# A nanobody interface with a Nonomuraea acyl carrier protein

Target, an acyl carrier protein from Nonomuraea: MRDADPADVDRHVTDIWNTVLAVGPGEADATFGELGGTALAALRMAAQIEDRLGVAIAPVTLLHDGTLGALLGRVRAEHAGRCGP

Starting binder, a nanobody of 122 residues: QVQLAESGGGLVQAGGSLRLSCAASGRTSSIYRMGWFRQAPGKERDFVAGINLSDGRTYYADSVKGRFTITRDNYKNTLYLQMDSLKPEDTAVYYCKGAVDNPDIGGAIAVWGQGTLVTVSS

Modelled complex:
């Protein structure tokens, strides 16, 4: 996969978060736990992130990170490292 | 199938209080999260309050924190929104939402009620 610009990474991760957790408009500040995220939801999200972006995120990190913003930061960092020179 | 039905909307003066109800029916054991959203005239639907049904944790939009309280009745499959210190900007159609796990799509789906109108006069 060619390097995606940050907006493409953000769009995919946001879509995965919203779809797996049935996030409604304006719920973006809610945490994974508030949104009812379970270990199964974390596995589903990690699998979909890897499928779309080639980035491996340990599912346990979703149980501790809390927010979509934190997840975006982690995926951006990992995606940049994977797609280096 | 899950169905949601809101009630309790009406006209109230600024500073007043109102309690909305959302009755859930059908396969309600499949709902893992519920919440309230609202849509003001000319605006997009926006989040108000949510509750995680597995642990009872609640969360709120900043604009309603301290004024609105989301609760549920453990025996009636009913979600409530207590709205205190109401302001004209709270005028909207209020919608109940349920999040239902759907393993077929690797995620969840939202189920919505029909909405109930709240009008706050100055």
């Amino acid at each position: 996969m060619r390097d995606a610009d940050p907006a493409d990474v953000d769009r995919h991760v946001t879509d995965i978060w919203n779809t797996v957790l049935a996030v409604g408009p304006g719920e973006a500040d809610a945490t994974f736990g508030e949104l009812g995220g379970t270990a199964l939801a974390a596995l589903r999200m990690a699998a979909q992130i890897e499928d779309r972006l080639g980035v491996a995120i340990a599912p346990v990190t979703l149980l501790h990170d809390g927010t979509l913003g934190a997840l975006l930061g982690r995926v951006r960092a990992e995606h940049a490292g994977r797609c280096g020179p | 199938q899950v169905q949601l039905a809101e009630s309790g909307g009406g006209l109230v003066q600024a500073g007043g209080s109102l309690r909305l109800s959302c009755a859930a029916s059908g396969r309600t054991s499949s709902i893992y999260r519920m919440g309230w959203f609202r849509q003001a005239p000319g605006k997009e639907r926006d989040f108000v309050a949510g509750i995680n049904l597995s642990d009872g944790r609640t969360y709120y939009a900043d604009s309603v924190k301290g004024r609105f309280t989301i609760t549920r009745d453990n025996y009636k499959n009913t979600l409530y929104l207590q709205m205190d210190s109401l302001k004209p900007e709270d005028t909207a159609v209020y919608y109940c939402k349920g999040a239902v796990d759907n393993p077929d799509i690797g995620g969840a789906i939202a189920v919505w009620g029909q909405g109930t109108l709240v009008t706050v006069s100055s």

The site centred on a target loop running from Ala22 to Ala30, with the helical residues Val20 and Leu21 on one side and Gly33, Glu34 and Leu35 on the other. It offered exposed backbone, negative charges at Glu27 and Glu34, and a positive charge farther along the chain at Arg44. The nanobody met it with framework residues and all three binding loops, CDR1, CDR2 and CDR3. Numbering is sequential along each chain and follows no antibody scheme.

All structures and effects on binding were computed, and none was measured. Each round introduced a mutation into the template, meaning the best design up to that point, and compared the two.

## Around target Arg44 and Ala22

Round 1 tested Pro103Glu in CDR3, where the proline only grazed target Arg44. Predicted affinity was about the same, and the template was kept. The glutamate found no lasting partner, so placing an opposite charge near the arginine was not enough to form a salt bridge.

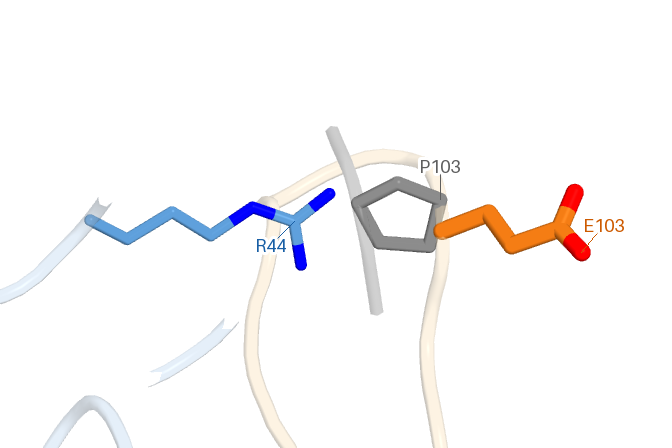
Pro103Glu beside target Arg44, with the old side chain in gray, the new one in orange and target residues in blue. These views use one predicted model apiece and draw its polar contacts as dashes; some don't hold up in repeat predictions, and the text doesn't count them.

In round 2, Arg33Lys replaced a CDR1 arginine that hydrogen-bonded to the backbone of target Leu21, Ala22 and Leu35, formed a salt bridge with Glu27 and rested against Leu35. The modelled interaction got weaker. Lysine made the same contacts, which therefore do not explain the loss. Arginine's broad guanidinium group may serve several acceptors with better geometry than a single amino group can.

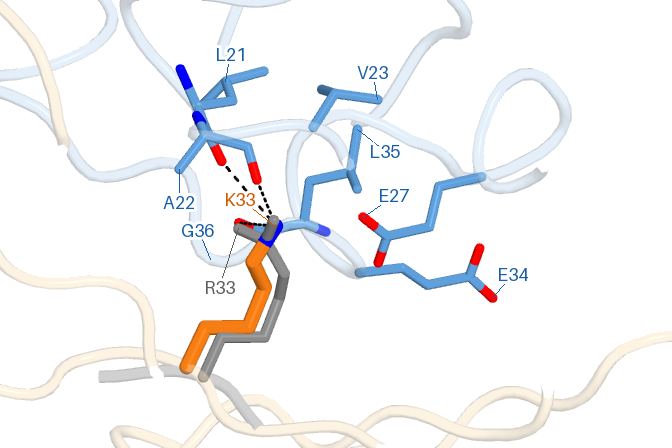
Arg33Lys among target Leu21, Ala22, Glu27 and Leu35.

Round 3 introduced Gly106Pro at a CDR3 glycine whose backbone hydrogen-bonded to target Gln48. Predicted binding hardly changed, and the mutation was not retained. Proline lost the bond and only brushed target Arg44 and Gln48, suggesting that the bond contributed little.

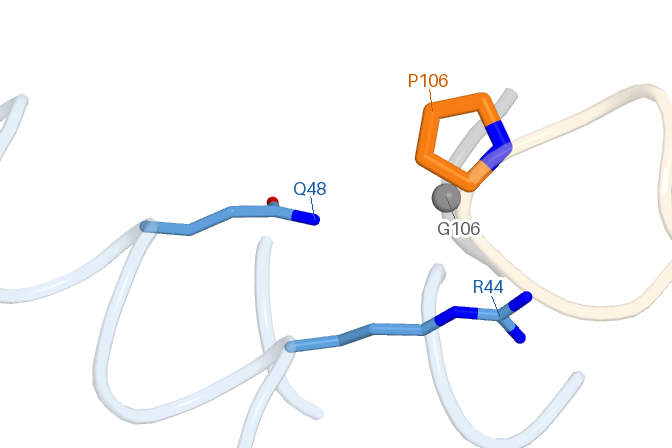
Gly106Pro near target Arg44 and Gln48.

Ala110Trp, in round 4, enlarged a CDR3 residue in faint contact with target Ala22. The variant was a poorer predicted binder. Tryptophan hydrogen-bonded to the backbone of Ala22 and lay against Ala22, Val23 and Gly24 of the target loop. These added contacts do not account for the result, although accommodating the bulky ring may have carried a cost.

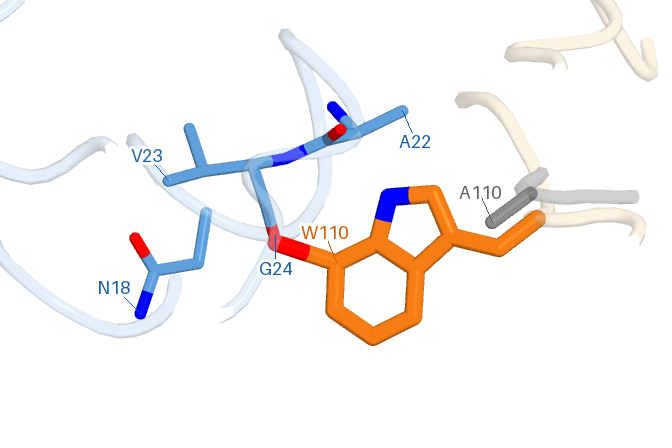
Ala110Trp with target Asn18, Ala22, Val23 and Gly24.

## CDR1 and the target backbone

Round 5 tested Arg33Ile, exchanging the arginine that linked the target backbone and Glu27 for a branched hydrocarbon. Predicted affinity was lower. The nanobody shifted, placing the isoleucine against target Ala39, Leu43, Pro59 and Val60, while binder Tyr32 and Arg57 left target Gly36 and Glu34, respectively. The missing polar contacts had probably helped to fix the original orientation.

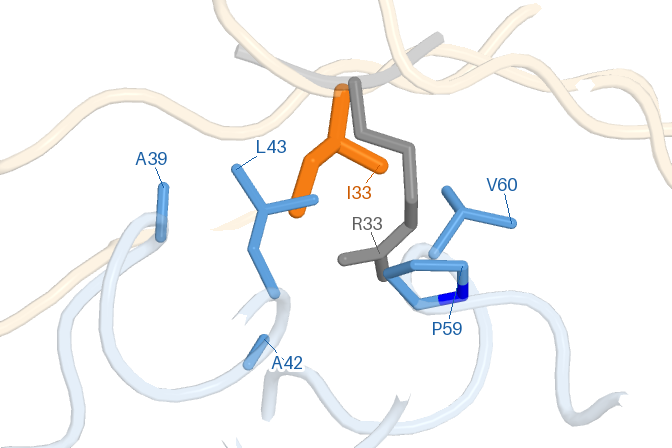
Arg33Ile with target Ala39, Leu43, Pro59 and Val60, the old binder superimposed on the new pose.

In round 6, Tyr32Asp altered the neighbouring tyrosine, which hydrogen-bonded to the backbone of target Leu21 and leaned on Gly36. This weakened the modelled interaction. Aspartate made no persistent contact, and binder Arg57 and Tyr59 lost their packing against target Gly33 and Glu27. The side chain was probably too short, and its charge may have suited the acidic site poorly.

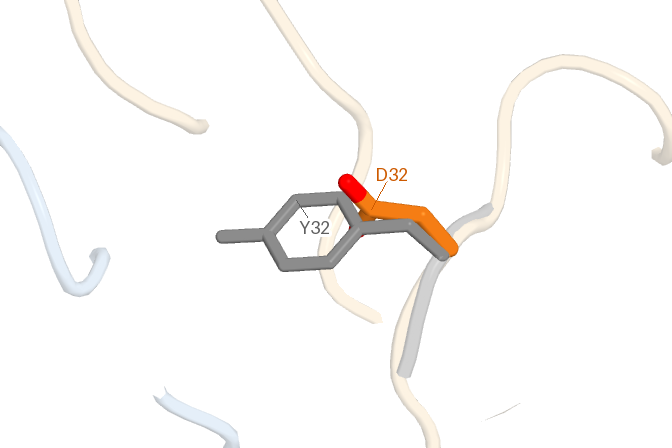
Tyr32Asp, with the old binder superimposed on the new pose and no target residue near enough to draw.

Round 7 made Arg33Pro, again replacing the partner of target Leu21, Ala22, Glu27 and Leu35. Predicted affinity was far lower, and the starting design remained the template. The variant could not be placed reliably on the target. Proline offers neither charge nor hydrogen-bond donors, and its ring may also have distorted CDR1.

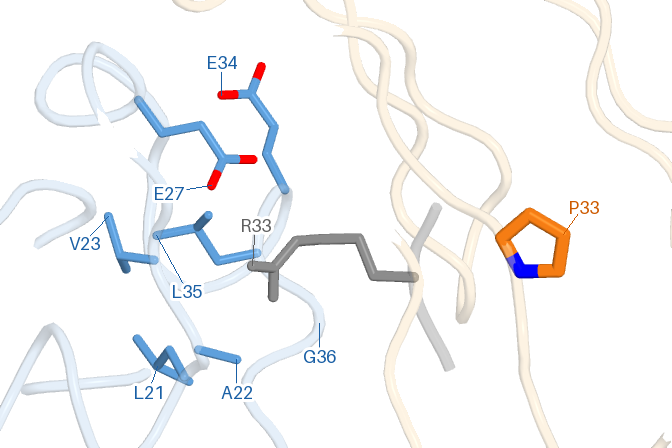
Arg33Pro superimposed on the earlier pose, with target Leu21, Ala22, Glu27 and Leu35.

## The flanks of the target loop

Round 8 tested Ala108Met in CDR3. The alanine formed backbone-to-backbone hydrogen bonds with target Thr19 and Val20 and sat against Ala22. The modelled interaction got stronger, and the variant became the template. Methionine kept the Val20 bond and reached target Leu21 and Gly36, while binder Tyr32 left Gly36 and binder Asp101 lost its salt bridge with target Arg44. The fit of a flexible, unbranched, nonpolar chain apparently outweighed the lost contacts.

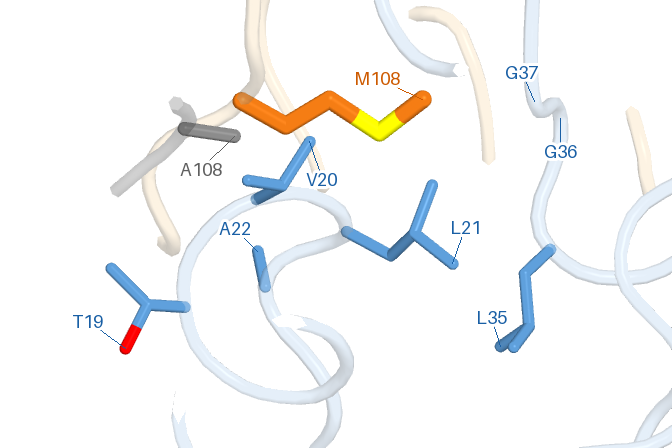
Ala108Met with target Thr19, Val20, Leu21, Ala22 and Gly36.

Tyr59His, in round 9, changed a CDR2 tyrosine that hydrogen-bonded to target Glu27 and touched Glu27, Ala30 and Glu34. Predicted affinity stayed level, so tyrosine was kept. Histidine touched only Glu34, but the binder gained a salt bridge from Asp101 to target Arg44, a backbone hydrogen bond from Gly106 to target Gln48, and packing between Met108 and target Val20. Gains and losses may have cancelled.

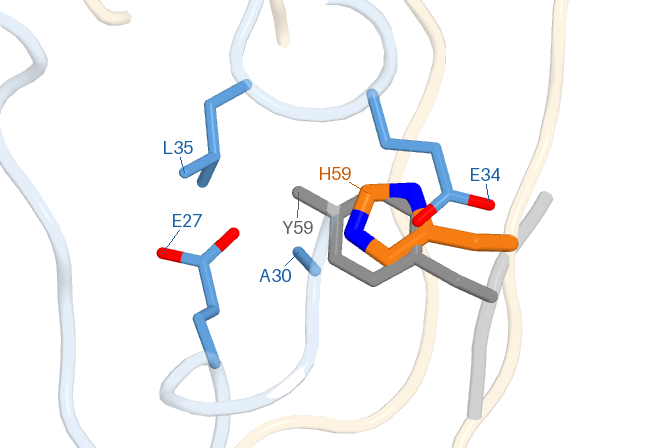
Tyr59His beside target Glu27, Ala30, Glu34 and Leu35.

Round 10 introduced Arg33Tyr where arginine still held target Glu27 and the backbone of Leu21, Ala22 and Leu35. The result was a poorer predicted binder. In a shifted pose, tyrosine hydrogen-bonded to the backbone of target Glu34 and lay against Leu35 and Gly36. CDR3 regained bonds to target Arg44 and Gln48, but framework residues Phe37 and Phe47 lost contacts with the target's Gly24–Pro25 segment. A neutral ring seemed unable to anchor the loop as arginine had.

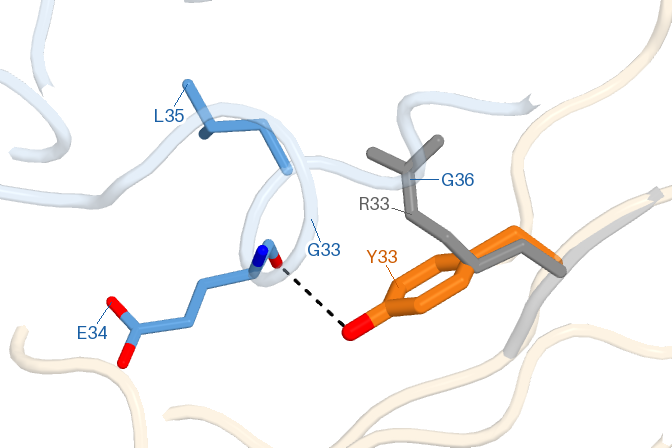
Arg33Tyr with target Gly33 through Gly36, the old binder superimposed on the new pose.

In round 11, Pro103Glu was applied to the Met108 template, in which the proline had no regular contact with the target. The modelled interaction was essentially unchanged, and the mutation was set aside. Glutamate also remained unengaged, as expected of a position outside the working interface.

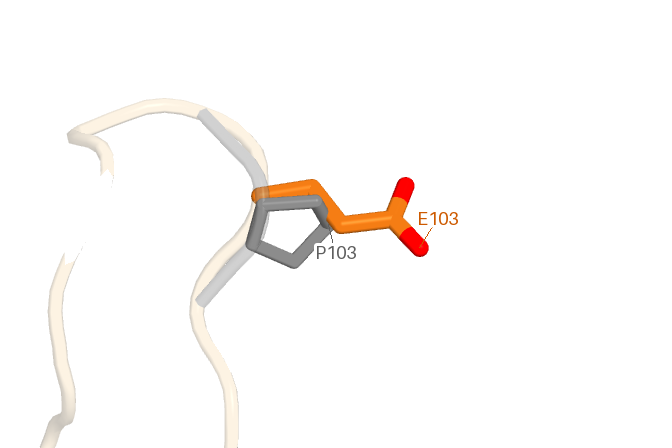
Pro103Glu, with no target residue near enough to draw.

Round 12 tested Asn52Phe at a CDR2 asparagine that hydrogen-bonded to the backbone of target Gly33. Predicted affinity was higher, and Phe52 joined Met108 in the template. The ring itself only skimmed target Glu34. Binder Tyr32, however, gained a hydrogen bond to the Glu34 backbone and contacts with target Leu35 and Gly36, while binder Arg33, Arg57 and Tyr59 each lost some packing. The benefit may have come from this resettling, since the ring's own contact explains little.

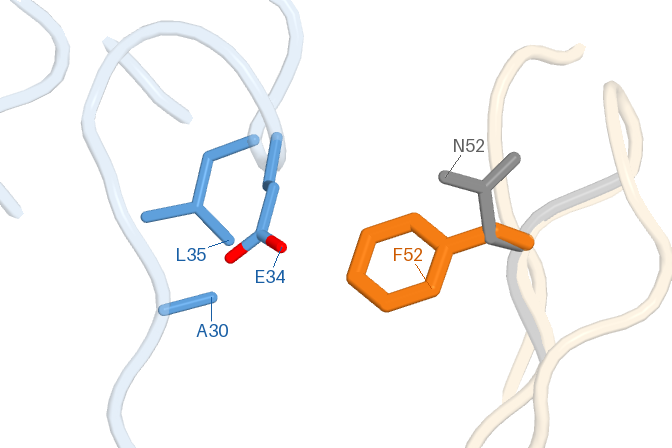
Asn52Phe with target Ala30, Glu34 and Leu35, the old binder superimposed on the new pose.

## Around target Leu21, Gly36 and Glu34

Round 13 brought Arg33Ile into this template, where arginine retained its bonds to the target backbone and its salt bridge with Glu27. The modelled interaction got much weaker. No dependable binding arrangement emerged, suggesting that Phe52 and Met108 could not substitute for the polar anchor.

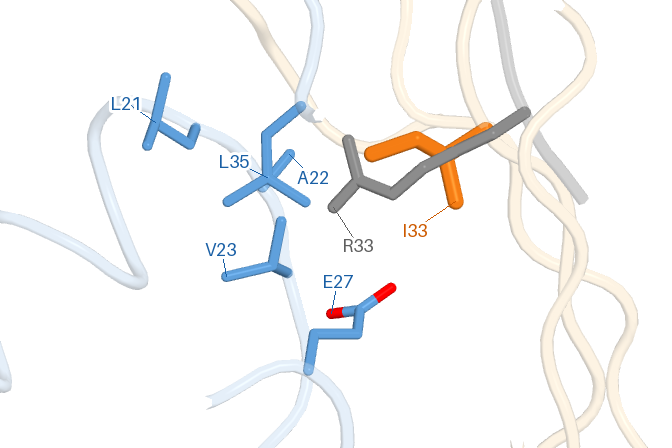
Arg33Ile with target Leu21, Ala22, Val23, Glu27 and Leu35.

Arg33Tyr followed in round 14, replacing the same link to target Leu21, Ala22, Glu27 and Leu35. This variant was a far poorer predicted binder, and its position on the target was uncertain. A single hydroxyl presumably could not reproduce arginine's charged network of hydrogen bonds.

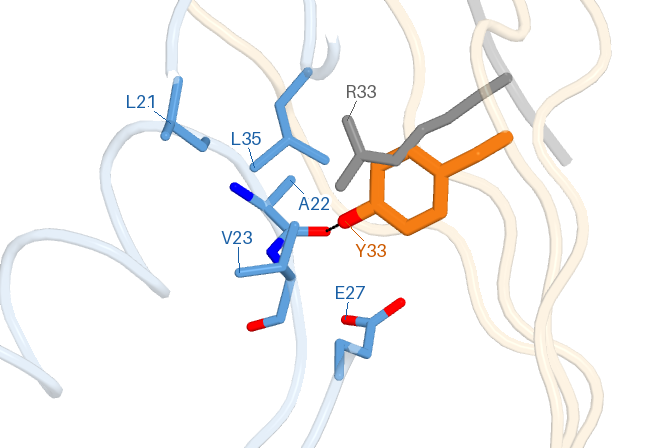
Arg33Tyr with target Leu21, Ala22, Val23, Glu27 and Leu35.

In round 15, Ala99Leu enlarged a CDR3 residue that lightly touched target Ala22. The variant was a better predicted binder and became the template. Leucine still only grazed Ala22, so direct contact does not explain the gain. Binder Arg33, Phe47 and Phe52 gained packing against target Leu35, Pro25 and Glu27, respectively, while binder Tyr32 and Phe37 gave up some contacts. The extra bulk may have acted by adjusting neighbouring side chains.

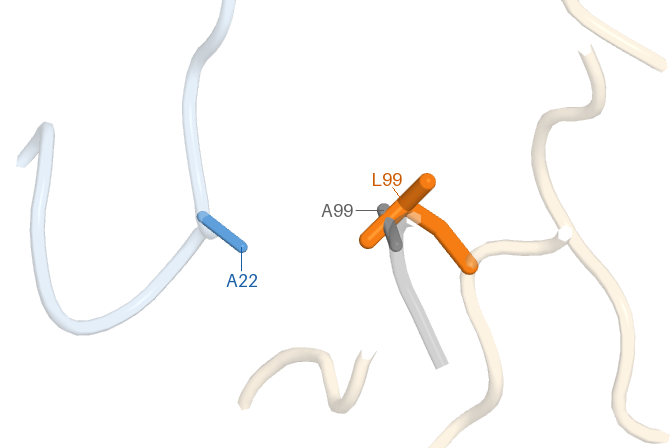
Ala99Leu beside target Ala22.

Round 16 tested Met108Tyr. The methionine shared a backbone hydrogen bond with target Val20 and nestled against Leu21 and Gly36. Predicted affinity was much lower. Tyrosine touched target Leu21, Ala22 and Gly36 and hydrogen-bonded to the Gly36 backbone, but the Val20 bond disappeared, as did the contact of binder Ile105 with target Arg44. The rigid ring probably displaced the CDR3 backbone.

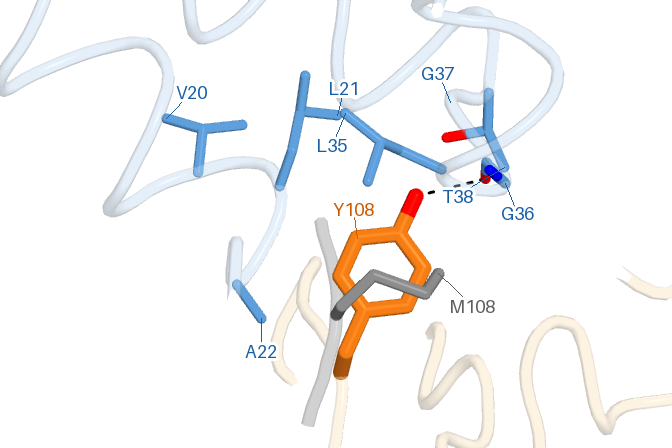
Met108Tyr with target Val20, Leu21, Ala22 and Gly36.

Tyr32Arg, in round 17, replaced a tyrosine that now rested only against target Gly36. The modelled interaction was about as strong as before, and the template stood. Arginine kept that contact, and binder Arg33 gained packing against target Glu27. Taken with the earlier aspartate, this suggested that reach, or the absence of negative charge, mattered more here than an aromatic ring.

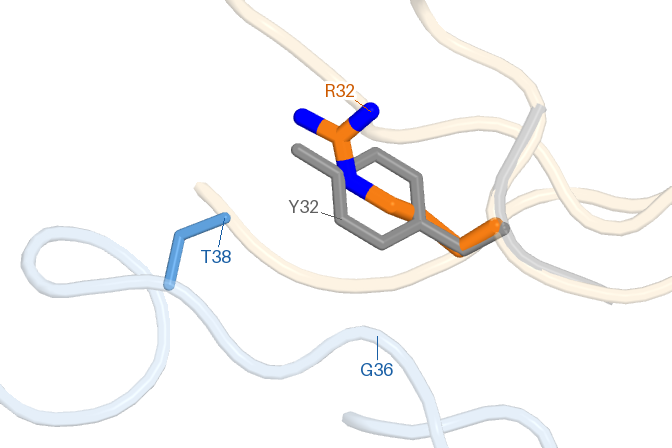
Tyr32Arg beside target Gly36 and Thr38.

Round 18 introduced Met108Thr at the methionine adjoining target Val20, Leu21 and Gly36. The modelled interaction became far weaker, with no trustworthy placement of the nanobody. Shortness alone was an unlikely cause, since alanine had been tolerated in the starting design. Threonine's polar branch close to the backbone may have disturbed the pairing with Val20.

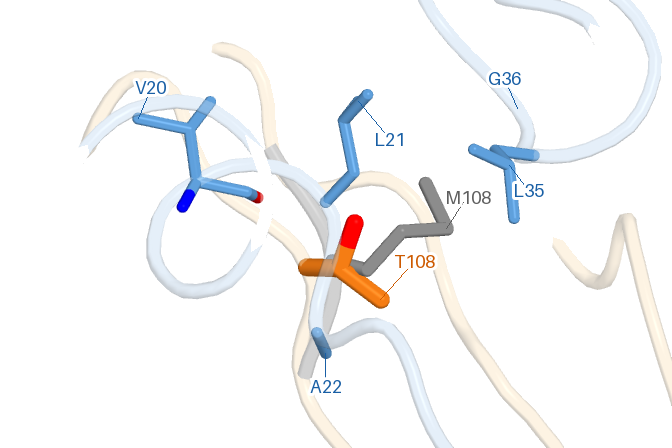
Met108Thr superimposed on the earlier pose, with target Val20, Leu21, Ala22, Leu35 and Gly36.

In round 19, Asp55Gly removed a CDR2 side chain that lay against the similarly charged target Glu34. Predicted affinity barely moved, and aspartate was retained. Glycine had no stable contact, while binder Arg33 gained packing against target Glu27. Any relief of repulsion may have been offset by the lost contact with Glu34.

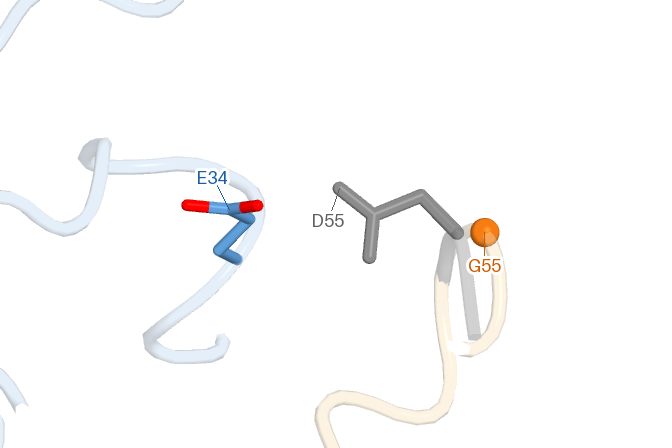
Asp55Gly beside target Glu34.

## The interface as a whole

The best design carried Asn52Phe/Ala99Leu/Ala108Met. It was a far better predicted binder than the starting nanobody, and its interface was modelled with confidence.

Final sequence: QVQLAESGGGLVQAGGSLRLSCAASGRTSSIYRMGWFRQAPGKERDFVAGIFLSDGRTYYADSVKGRFTITRDNYKNTLYLQMDSLKPEDTAVYYCKGLVDNPDIGGMIAVWGQGTLVTVSS

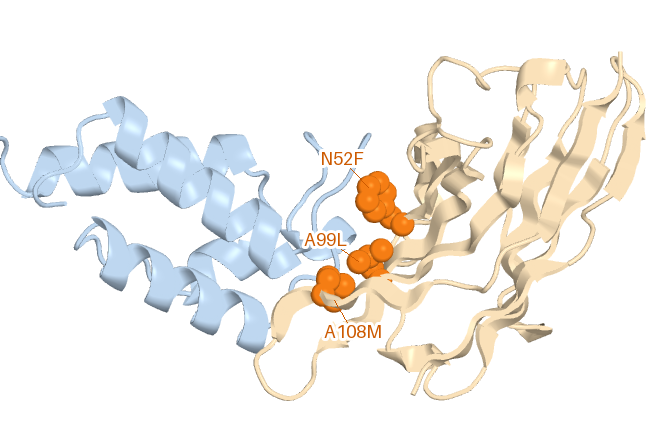
The final complex, with the target in pale blue, the binder in pale orange and the side chains of Asn52Phe/Ala99Leu/Ala108Met as orange spheres.

The predictions favored a binder with two anchors. Arg33 joined target Glu27 to the backbone of Leu21, Ala22 and Leu35, and even lysine was an inadequate substitute. Binder position 108 paired with the backbone of target Val20 and did best with methionine, whose flexible nonpolar chain reached Leu21 and Gly36.

Around these anchors, the predictions favored larger hydrophobic residues at binder positions 52 and 99. Phe52 ultimately lay against target Glu27, Ala30 and Glu34, whereas Leu99 seemed to act indirectly. Binder Arg57 formed a salt bridge with target Glu34, although its contribution was never tested. There was latitude for arginine at binder position 32, histidine at 59, glycine at 55, glutamate at 103 and proline at 106, none of which brought a clear gain.

The changes to avoid, by these predictions, were replacement of Arg33, tyrosine or threonine at 108, aspartate at 32 and tryptophan at 110. Added contacts alone were a poor guide: the favored designs gained nonpolar bulk while preserving both anchors' hydrogen bonds to the target backbone.